Target, a DsrE/DsrF-like family protein from Pseudomonadota: MKKLLTTSVLAVALMSPMMVSASEAVDKVLITLTSSEQQTRGMAMVLGNMMQAKGAKVSVLLCDTAGDMALKGHTSEPLKPKDVTPEQLMQKLISGGAKVDVCALYLPNKGVGTDALLSGIGAAKPPVMAAALIDADTRVFNF

Starting antibody Fv: VH: EVTLKESGPALVKPTQTLTLTCTFSGFSLSAALVRVGWIRQPPGKALEWLANIDADDHKSYNPSLKNRLTISKDTSKNQVVLTMTNMDPVDTATYYCARETDYKFDVWGQGTMVTVSS VL: DIQMTQSPSSLSASVGDRVTITCLASEDIDDELAWYQQKPGKAPKLLIYAASKLQSGVPSRFSGSGSGTDYTLTISSLQPEDFATYYCQQGYASPTTFGGGTKVEIK

Predicted structure:
Amino acid sequence: MKKLLTTSVLAVALMSPMMVSASEAVDKVLITLTSSEQQTRGMAMVLGNMMQAKGAKVSVLLCDTAGDMALKGHTSEPLKPKDVTPEQLMQKLISGGAKVDVCALYLPNKGVGTDALLSGIGAAKPPVMAAALIDADTRVFNF
Amino acid sequence: EVTLKESGPALVKPTQTLTLTCTFSGFSLSAALVRVGWIRQPPGKALEWLANIDADDHKSYNPSLKNRLTISKDTSKNQVVLTMTNMDPVDTATYYCARETDYKFDVWGQGTMVTVSS
Amino acid sequence: DIQMTQSPSSLSASVGDRVTITCLASEDIDDELAWYQQKPGKAPKLLIYAASKLQSGVPSRFSGSGSGTDYTLTISSLQPEDFATYYCQQGYASPTTFGGGTKVEIK
């Protein structure tokens, strides 16, 4: 018998029978990306796409120079082995339903408006992002 | 409907430069992980990848042919152009352009046969 | 460059037969493997991508399997319209490369 007897909905916080510790998929992931390094940006987007393929709901927050990835006309050098850019991987992630925003400080310090951002990318509001960062059901990864 | 169509000469003499144009419709190069590529097939032989180009003008070439190939695009006309220098009879093949999506070729043109002969 | 070796180079089979075609990559390609069908005088047609995923509009008698370096295309019940040449392609590394092809002939 499992530690958590499944007879009560209110008592199911840890009730996972058979294959007992069968891991529950992480529902939500927030990737924060601040790095200026091409391989770090690339790997963050590779992992984001792979977590999305495994069923996670992925959100991305682009801060500091990483906010440049969200600008229209921005491009960077392709990464081996697939000759793909982090920006291209980010667009795949968005097409799969991920929410991508720049940090609230980005646009005013860059000196541009929201019309400079790629379609579907907005500016995060600090209270919304703070709520996401402390949400018990959201796993946060910083790059 | 997504389409691609190759155009160019059917006959080229040895040493001449081949120029092929791919005209496409029904998709944008700006979509995620989309490229246009060129693949050739000599009569009765296997497929050989030549080059691709993406929306950011990043280009990749088959290393065995790199010094002979140039790929370019005109996004206002939905065209991709392949130039291959110093043609030889061994380059006789059907030349295809294809949409590459997420590293695979999901839509192909009908192909154009190019014969290299004196 | 990653070399793709297909076997057999040709085969003959009857309608209703189960047909298997193998593709060996010279190094691990992490399931970045596609299969194409080509009929005489026609362009190739994508059948399978990501080693095992069926392209939209492709009959379910086609399936792909394998991992690492070893991949297989299976036709569970060969139909007259399946008479064609089949190619594998790796999308893991540039330059993308194709197998030598397998010609399937109907007896």

The site comprised a target loop from Thr75 to Thr85 and a helix bearing Gln88, Gln91, Lys92 and Ser95. VH reached both, while VL met the loop at Pro81, Lys82 and Asp83. All complexes were modelled, and the binding outcomes were predicted from them rather than measured. Numbering is sequential along each chain; binder residues are marked VH or VL, and unmarked residues belong to the target.

## Mutant 1: VL 93 and 94

When VL alanine 93 to leucine and VL serine 94 to lysine were applied, predicted binding weakened greatly. In CDR-L3, VL Ala93 had grazed Pro81, while VL Ser94 had hydrogen-bonded to Asp83 and, backbone to backbone, to Pro81. The mutant could not be placed reliably on the target, so neither substitution could be singled out. Both were dropped.

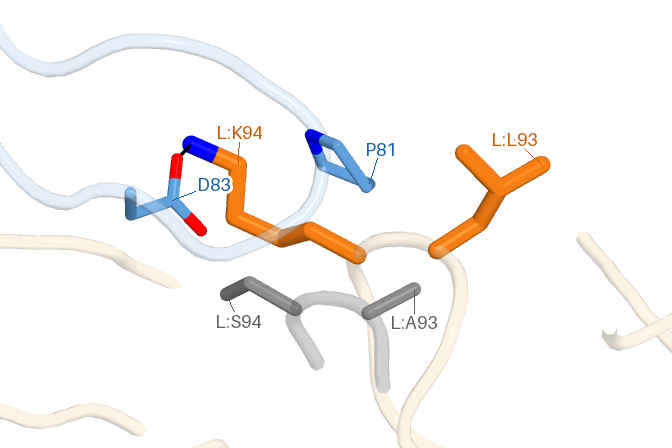
VL serine 94 to lysine and alanine 93 to leucine, with old side chains gray, new ones orange, and target Pro81 and Asp83 blue. These views use one predicted model apiece and draw its polar contacts as dashes; the description keeps to bonds found in a majority of the models.

## Mutant 2: VH 33, 56 and 102

Against the starting design, VH leucine 33 to proline, aspartate 56 to methionine and aspartate 102 to proline gave far weaker computed binding. The original side chains had, respectively, packed against Gln88 and Lys92, hydrogen-bonded to Thr75, and formed a salt bridge with Lys92. No dependable complex emerged, perhaps because the prolines distorted CDR-H1 and CDR-H3. The starting design stayed.

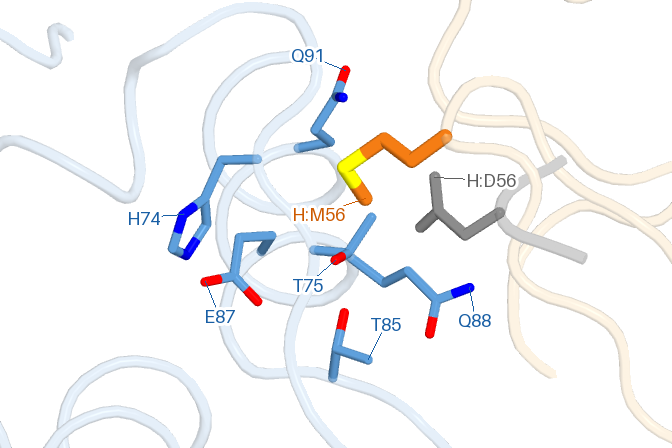
VH aspartate 56 to methionine, near target Thr75 and Gln88.

## Mutant 3: VH 56 and 103, VL 31

With VH aspartate 56 to asparagine, VH tyrosine 103 to phenylalanine and VL aspartate 31 to leucine introduced, binding was expected to stay about the same. VH Phe103 added Val84 to the existing Lys82 contact, but hydrogen bonds were lost from VH 56 to Thr75 and from VH Arg35 to the Lys82 backbone. VL 31 made no lasting contact in either form. Gains and losses may have cancelled, and nothing was kept.

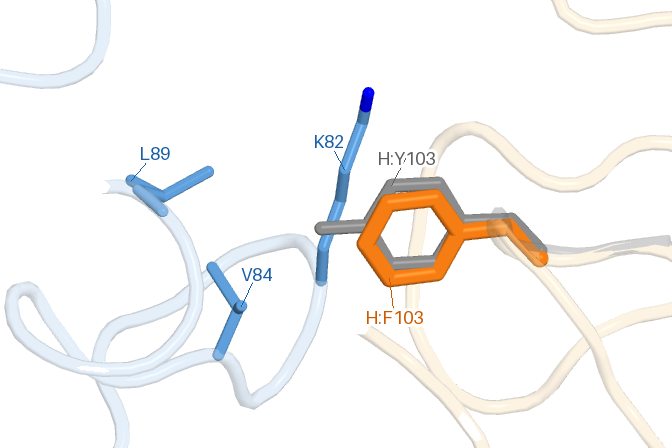
VH tyrosine 103 to phenylalanine, with target Lys82, Val84 and Leu89.

## Mutant 4: VH 30 and 32, VL 91

In the mutant with VH serine 30 to glutamate, VH alanine 32 to leucine and VL glycine 91 to aspartate, the modelled interaction was greatly weakened. VH Ser30 had brushed Gln91, VH Ala32 had rested on Gln91 and Lys92, and VL Gly91 had just reached Lys82. Enlarging all three may have crowded the interface, but there was no trustworthy pose to confirm this. The set was discarded.

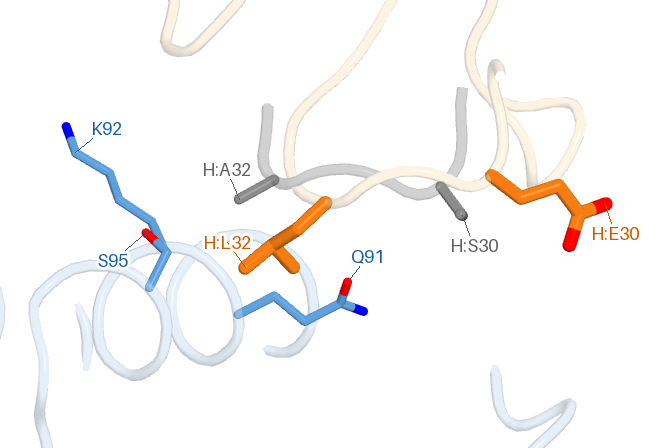
VH alanine 32 to leucine and serine 30 to glutamate, by target Gln91, Lys92 and Ser95.

## Mutant 5: VL 92

When VL tyrosine 92 to glutamate was applied, predicted binding strengthened. The tyrosine had leaned on Pro81, whereas the glutamate formed a salt bridge with Lys82, already paired with VL Glu32. A second carboxylate beside that positive charge was apparently worth more than the ring's packing. This became the best design so far.

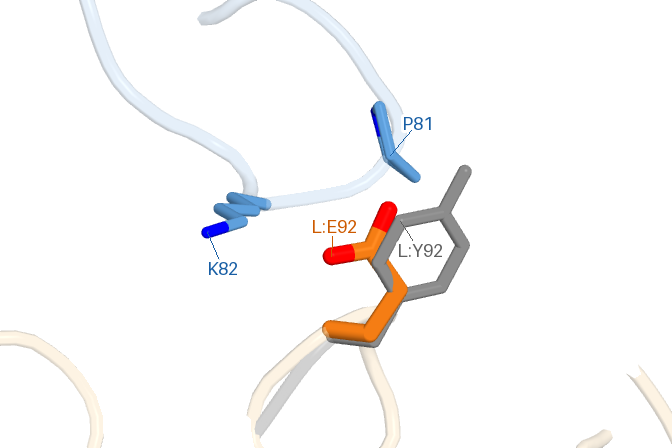
VL tyrosine 92 to glutamate, beside target Pro81 and Lys82.

## Mutant 6: VH 103, VL 94

Compared with the best design so far, VH tyrosine 103 to phenylalanine plus VL serine 94 to asparagine gave stronger computed binding. Without its hydroxyl, the ring again reached the nonpolar Val84 as well as Lys82. VL Asn94 retained the serine's bonds to Pro81 and Asp83. VH Arg35 swapped its Lys82 backbone bond for one to Gln88, and VH Ala32 lost touch with Lys92. Both substitutions were carried forward, their separate contributions unresolved.

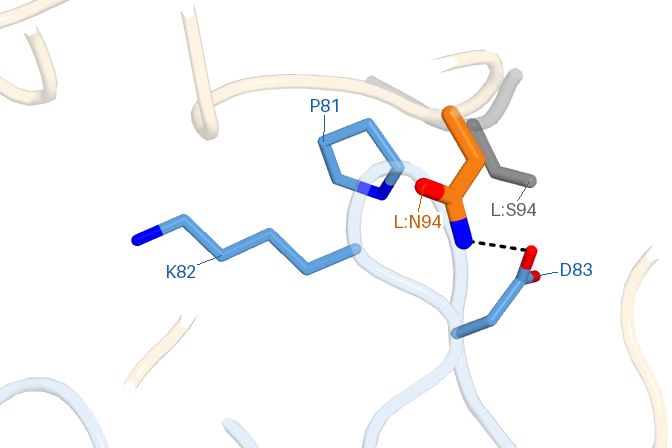
VL serine 94 to asparagine, with target Pro81, Lys82 and Asp83.

## Mutant 7: VH 30, VL 92 and 94

With VH serine 30 to glycine, VL glutamate 92 to tyrosine and VL asparagine 94 to serine introduced, binding was expected to weaken. VL 92 traded its Lys82 salt bridge back for Pro81 packing, a likely cost given mutant 5. VL Ser94 kept that position's hydrogen bonds, VH Gly30 came into faint contact with Gln91, and VH Arg35 lost its Gln88 bond. None was adopted.

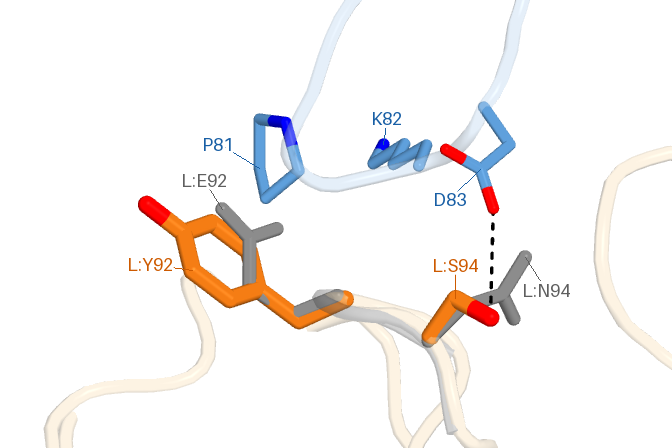
VL asparagine 94 to serine and glutamate 92 to tyrosine, near target Pro81, Lys82 and Asp83.

## Mutant 8: VH 33

In the VH leucine 33 to glutamate mutant, the modelled interaction was much weaker. Leucine had lain against Gln88 and Lys92, while glutamate only skimmed Gln91 and Lys92 and formed no salt bridge. Although these helix residues have polar tips, their hydrocarbon stems seemed to call for a nonpolar partner. Leucine was retained.

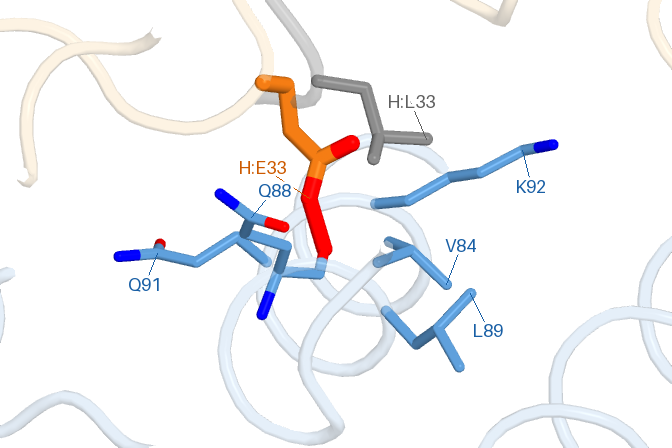
VH leucine 33 to glutamate, among target Gln88, Gln91 and Lys92.

## Mutant 9: VH 56

When VH aspartate 56 to glutamate was applied, predicted binding was essentially unchanged. The longer side chain kept the packing against Thr75 and added a hydrogen bond to Gln88. Such a bond competes with water and restrains a flexible side chain, which may explain the lack of benefit. The best design so far stood.

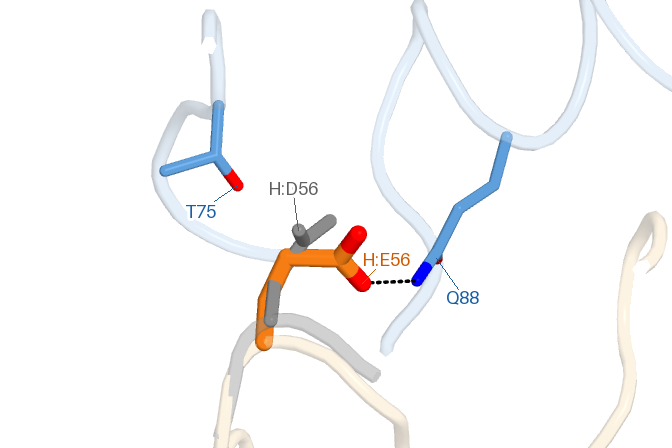
VH aspartate 56 to glutamate, with target Thr75 and Gln88.

## Mutant 10: VH 32 and 56, VL 30

Relative to the best design so far, VH alanine 32 to valine, VH aspartate 56 to glutamate and VL aspartate 30 to tyrosine gave stronger computed binding. Valine covered Gln91 and Lys92, where alanine had reached only Gln91. VH Glu56 again bonded to Gln88, VL 30 had no persistent contact before or after, and VL Glu32 lost its packing against Lys82 but kept the salt bridge. Fuller packing on the helix was a plausible cause, though valine was not tested alone. All three were carried forward.

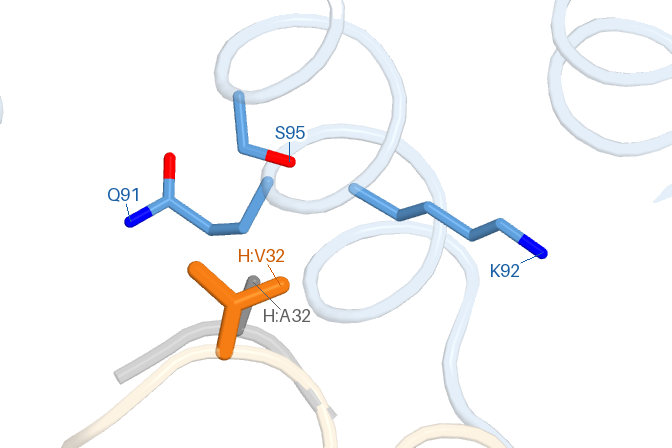
VH alanine 32 to valine, facing target Gln91, Lys92 and Ser95.

## Mutant 11: VH 33, 35 and 103

With VH leucine 33 to glutamine, arginine 35 to asparagine and phenylalanine 103 to tyrosine introduced, binding was expected to fall sharply. The leucine had packed against Gln88 and Lys92, the arginine had bonded to Gln88 and the Asp83 backbone, and the phenylalanine had covered Lys82 and Val84. The mutant's placement was too uncertain to show which contacts survived, and it was set aside.

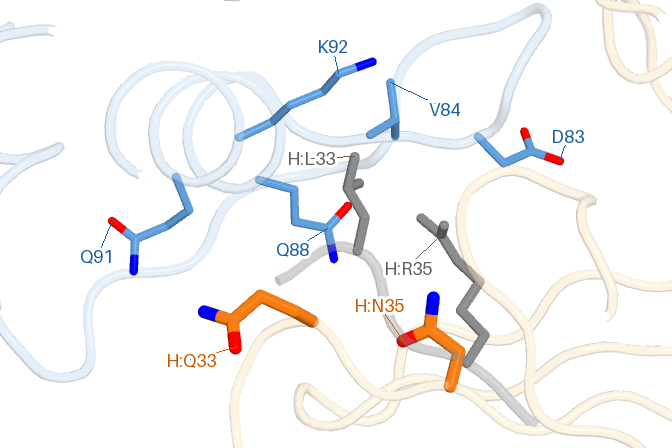
VH leucine 33 to glutamine and arginine 35 to asparagine, laid onto the earlier design's pose near target Asp83, Gln88 and Lys92.

## Mutant 12: VH 33

In the VH leucine 33 to asparagine mutant, the modelled interaction was severely weakened. Asparagine sat against Gln91 instead of Gln88 and Lys92, and Lys92 also lost its contact with VH Val32 and its salt bridge with VH Asp102. New packing by VL Tyr30 on target Met50 and VL Ala93 on Pro81 did not compensate. The leucine, which apparently helped seat its neighbours on the helix, stayed.

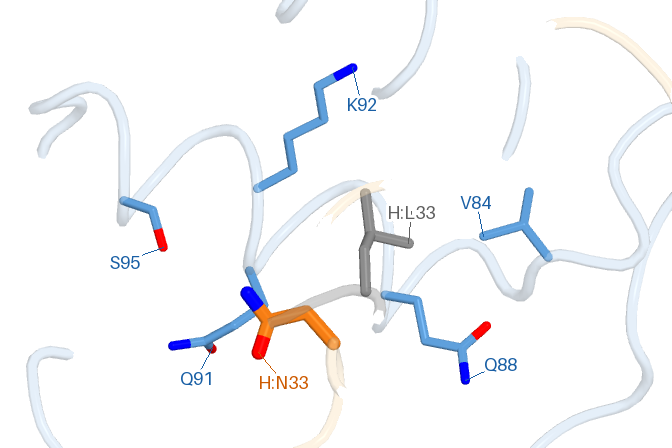
VH leucine 33 to asparagine, with target Gln88, Gln91 and Lys92.

## Mutant 13: VL 94

When VL asparagine 94 to lysine was applied, predicted binding held about level. Lysine packed against Asp83 in place of the hydrogen bond, without forming a salt bridge. The backbone bond to Pro81 persisted, which may explain the position's tolerance. This cast suspicion on VL Leu93 in mutant 1, although the backgrounds differed. Asparagine was kept.

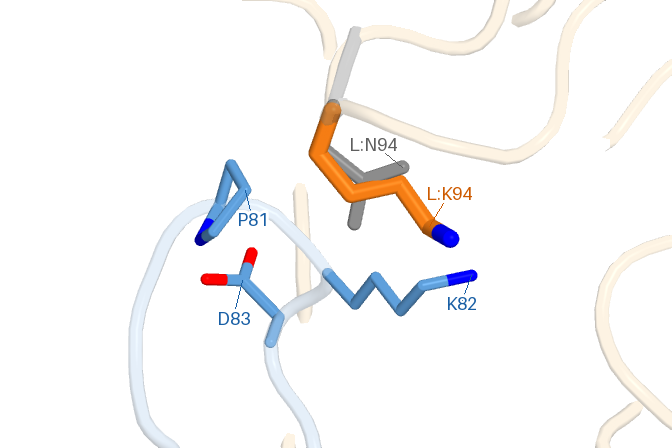
VL asparagine 94 to lysine, beside target Pro81, Lys82 and Asp83.

## Mutant 14: VH 35 and 54

Against the best design so far, VH arginine 35 to leucine with VH aspartate 54 to asparagine gave far weaker computed binding. Arginine had linked the Asp83 backbone and Gln88, whereas leucine, shorter and nonpolar, held on to neither. VH 54 went from a hydrogen bond with Gln88 to a glancing contact, and VH His58 lost its bond to the Ser76 backbone. The polar network seemed to unravel, and the pair was rejected.

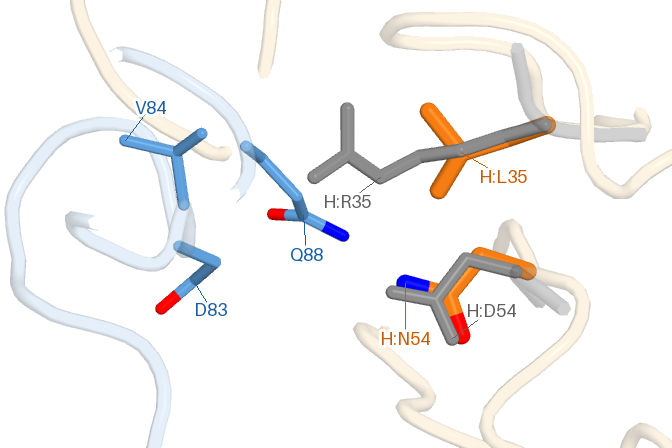
VH arginine 35 to leucine and aspartate 54 to asparagine, near target Asp83, Val84 and Gln88.

## Mutant 15: VH 32 and 58

With VH valine 32 to alanine and VH histidine 58 to tryptophan introduced, binding was expected to weaken greatly. Alanine gave up the Lys92 contact. Histidine had bonded to the Ser76 backbone and rested on Pro78, while tryptophan spread over Ser76, Glu77 and Pro78 without that bond. Either loss may have contributed, and neither substitution was kept.

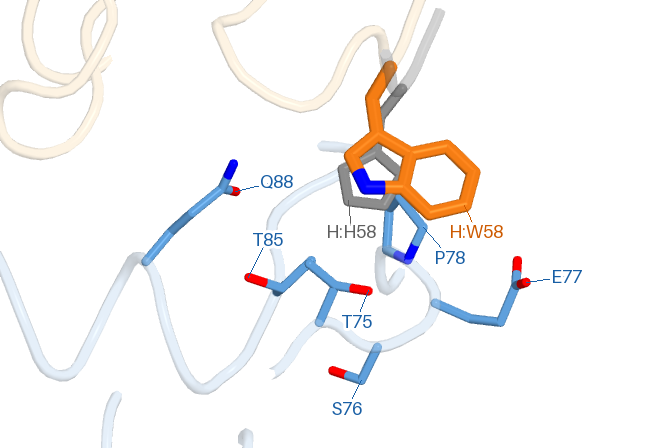
VH histidine 58 to tryptophan, by target Ser76, Glu77 and Pro78.

## The final design and what the predictions favored

Mutant 10 was the best overall, with predicted binding far stronger than at the start. It carried VH Val32, Glu56 and Phe103, and VL Tyr30, Glu92 and Asn94.

Final sequence: VH: EVTLKESGPALVKPTQTLTLTCTFSGFSLSAVLVRVGWIRQPPGKALEWLANIDAEDHKSYNPSLKNRLTISKDTSKNQVVLTMTNMDPVDTATYYCARETDFKFDVWGQGTMVTVSS VL: DIQMTQSPSSLSASVGDRVTITCLASEDIYDELAWYQQKPGKAPKLLIYAASKLQSGVPSRFSGSGSGTDYTLTISSLQPEDFATYYCQQGEANPTTFGGGTKVEIK

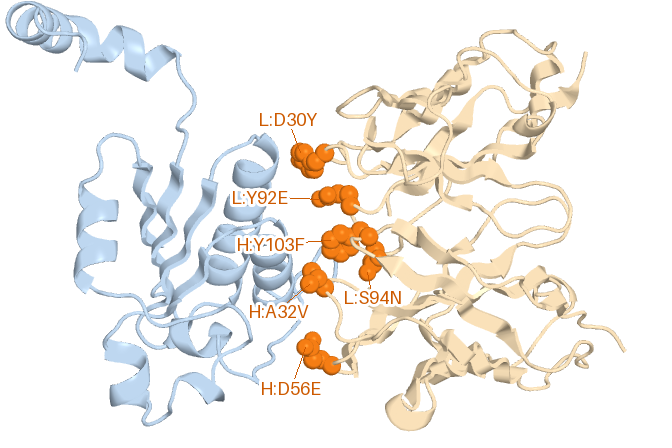
The final complex, with the target pale blue, the binder pale orange, and side chains that differ from the start as orange spheres.

On the target helix, the predictions favored nonpolar packing by VH Leu33 and probably VH Val32, with VH Asp102 pairing with Lys92. Around Lys82 they favored acidic side chains, VL Glu92 alongside VL Glu32, with VH Phe103 extending to Val84. The best model also preserved hydrogen bonds from VH Arg35, Asp54, His58 and Ser60 to the stretch spanning target Ser76, Asp83 and Gln88. VH 56 accepted either acid, and VL 94 allowed different polar side chains while its backbone bond held.

The predictions argued most directly against polar replacements at VH 33. Less certainly, since these came in combinations, they also disfavored prolines in the contacting VH loops, added bulk at VL 91 or 93, and replacing the hydrogen-bonding side chains at VH 35, 54 and 58.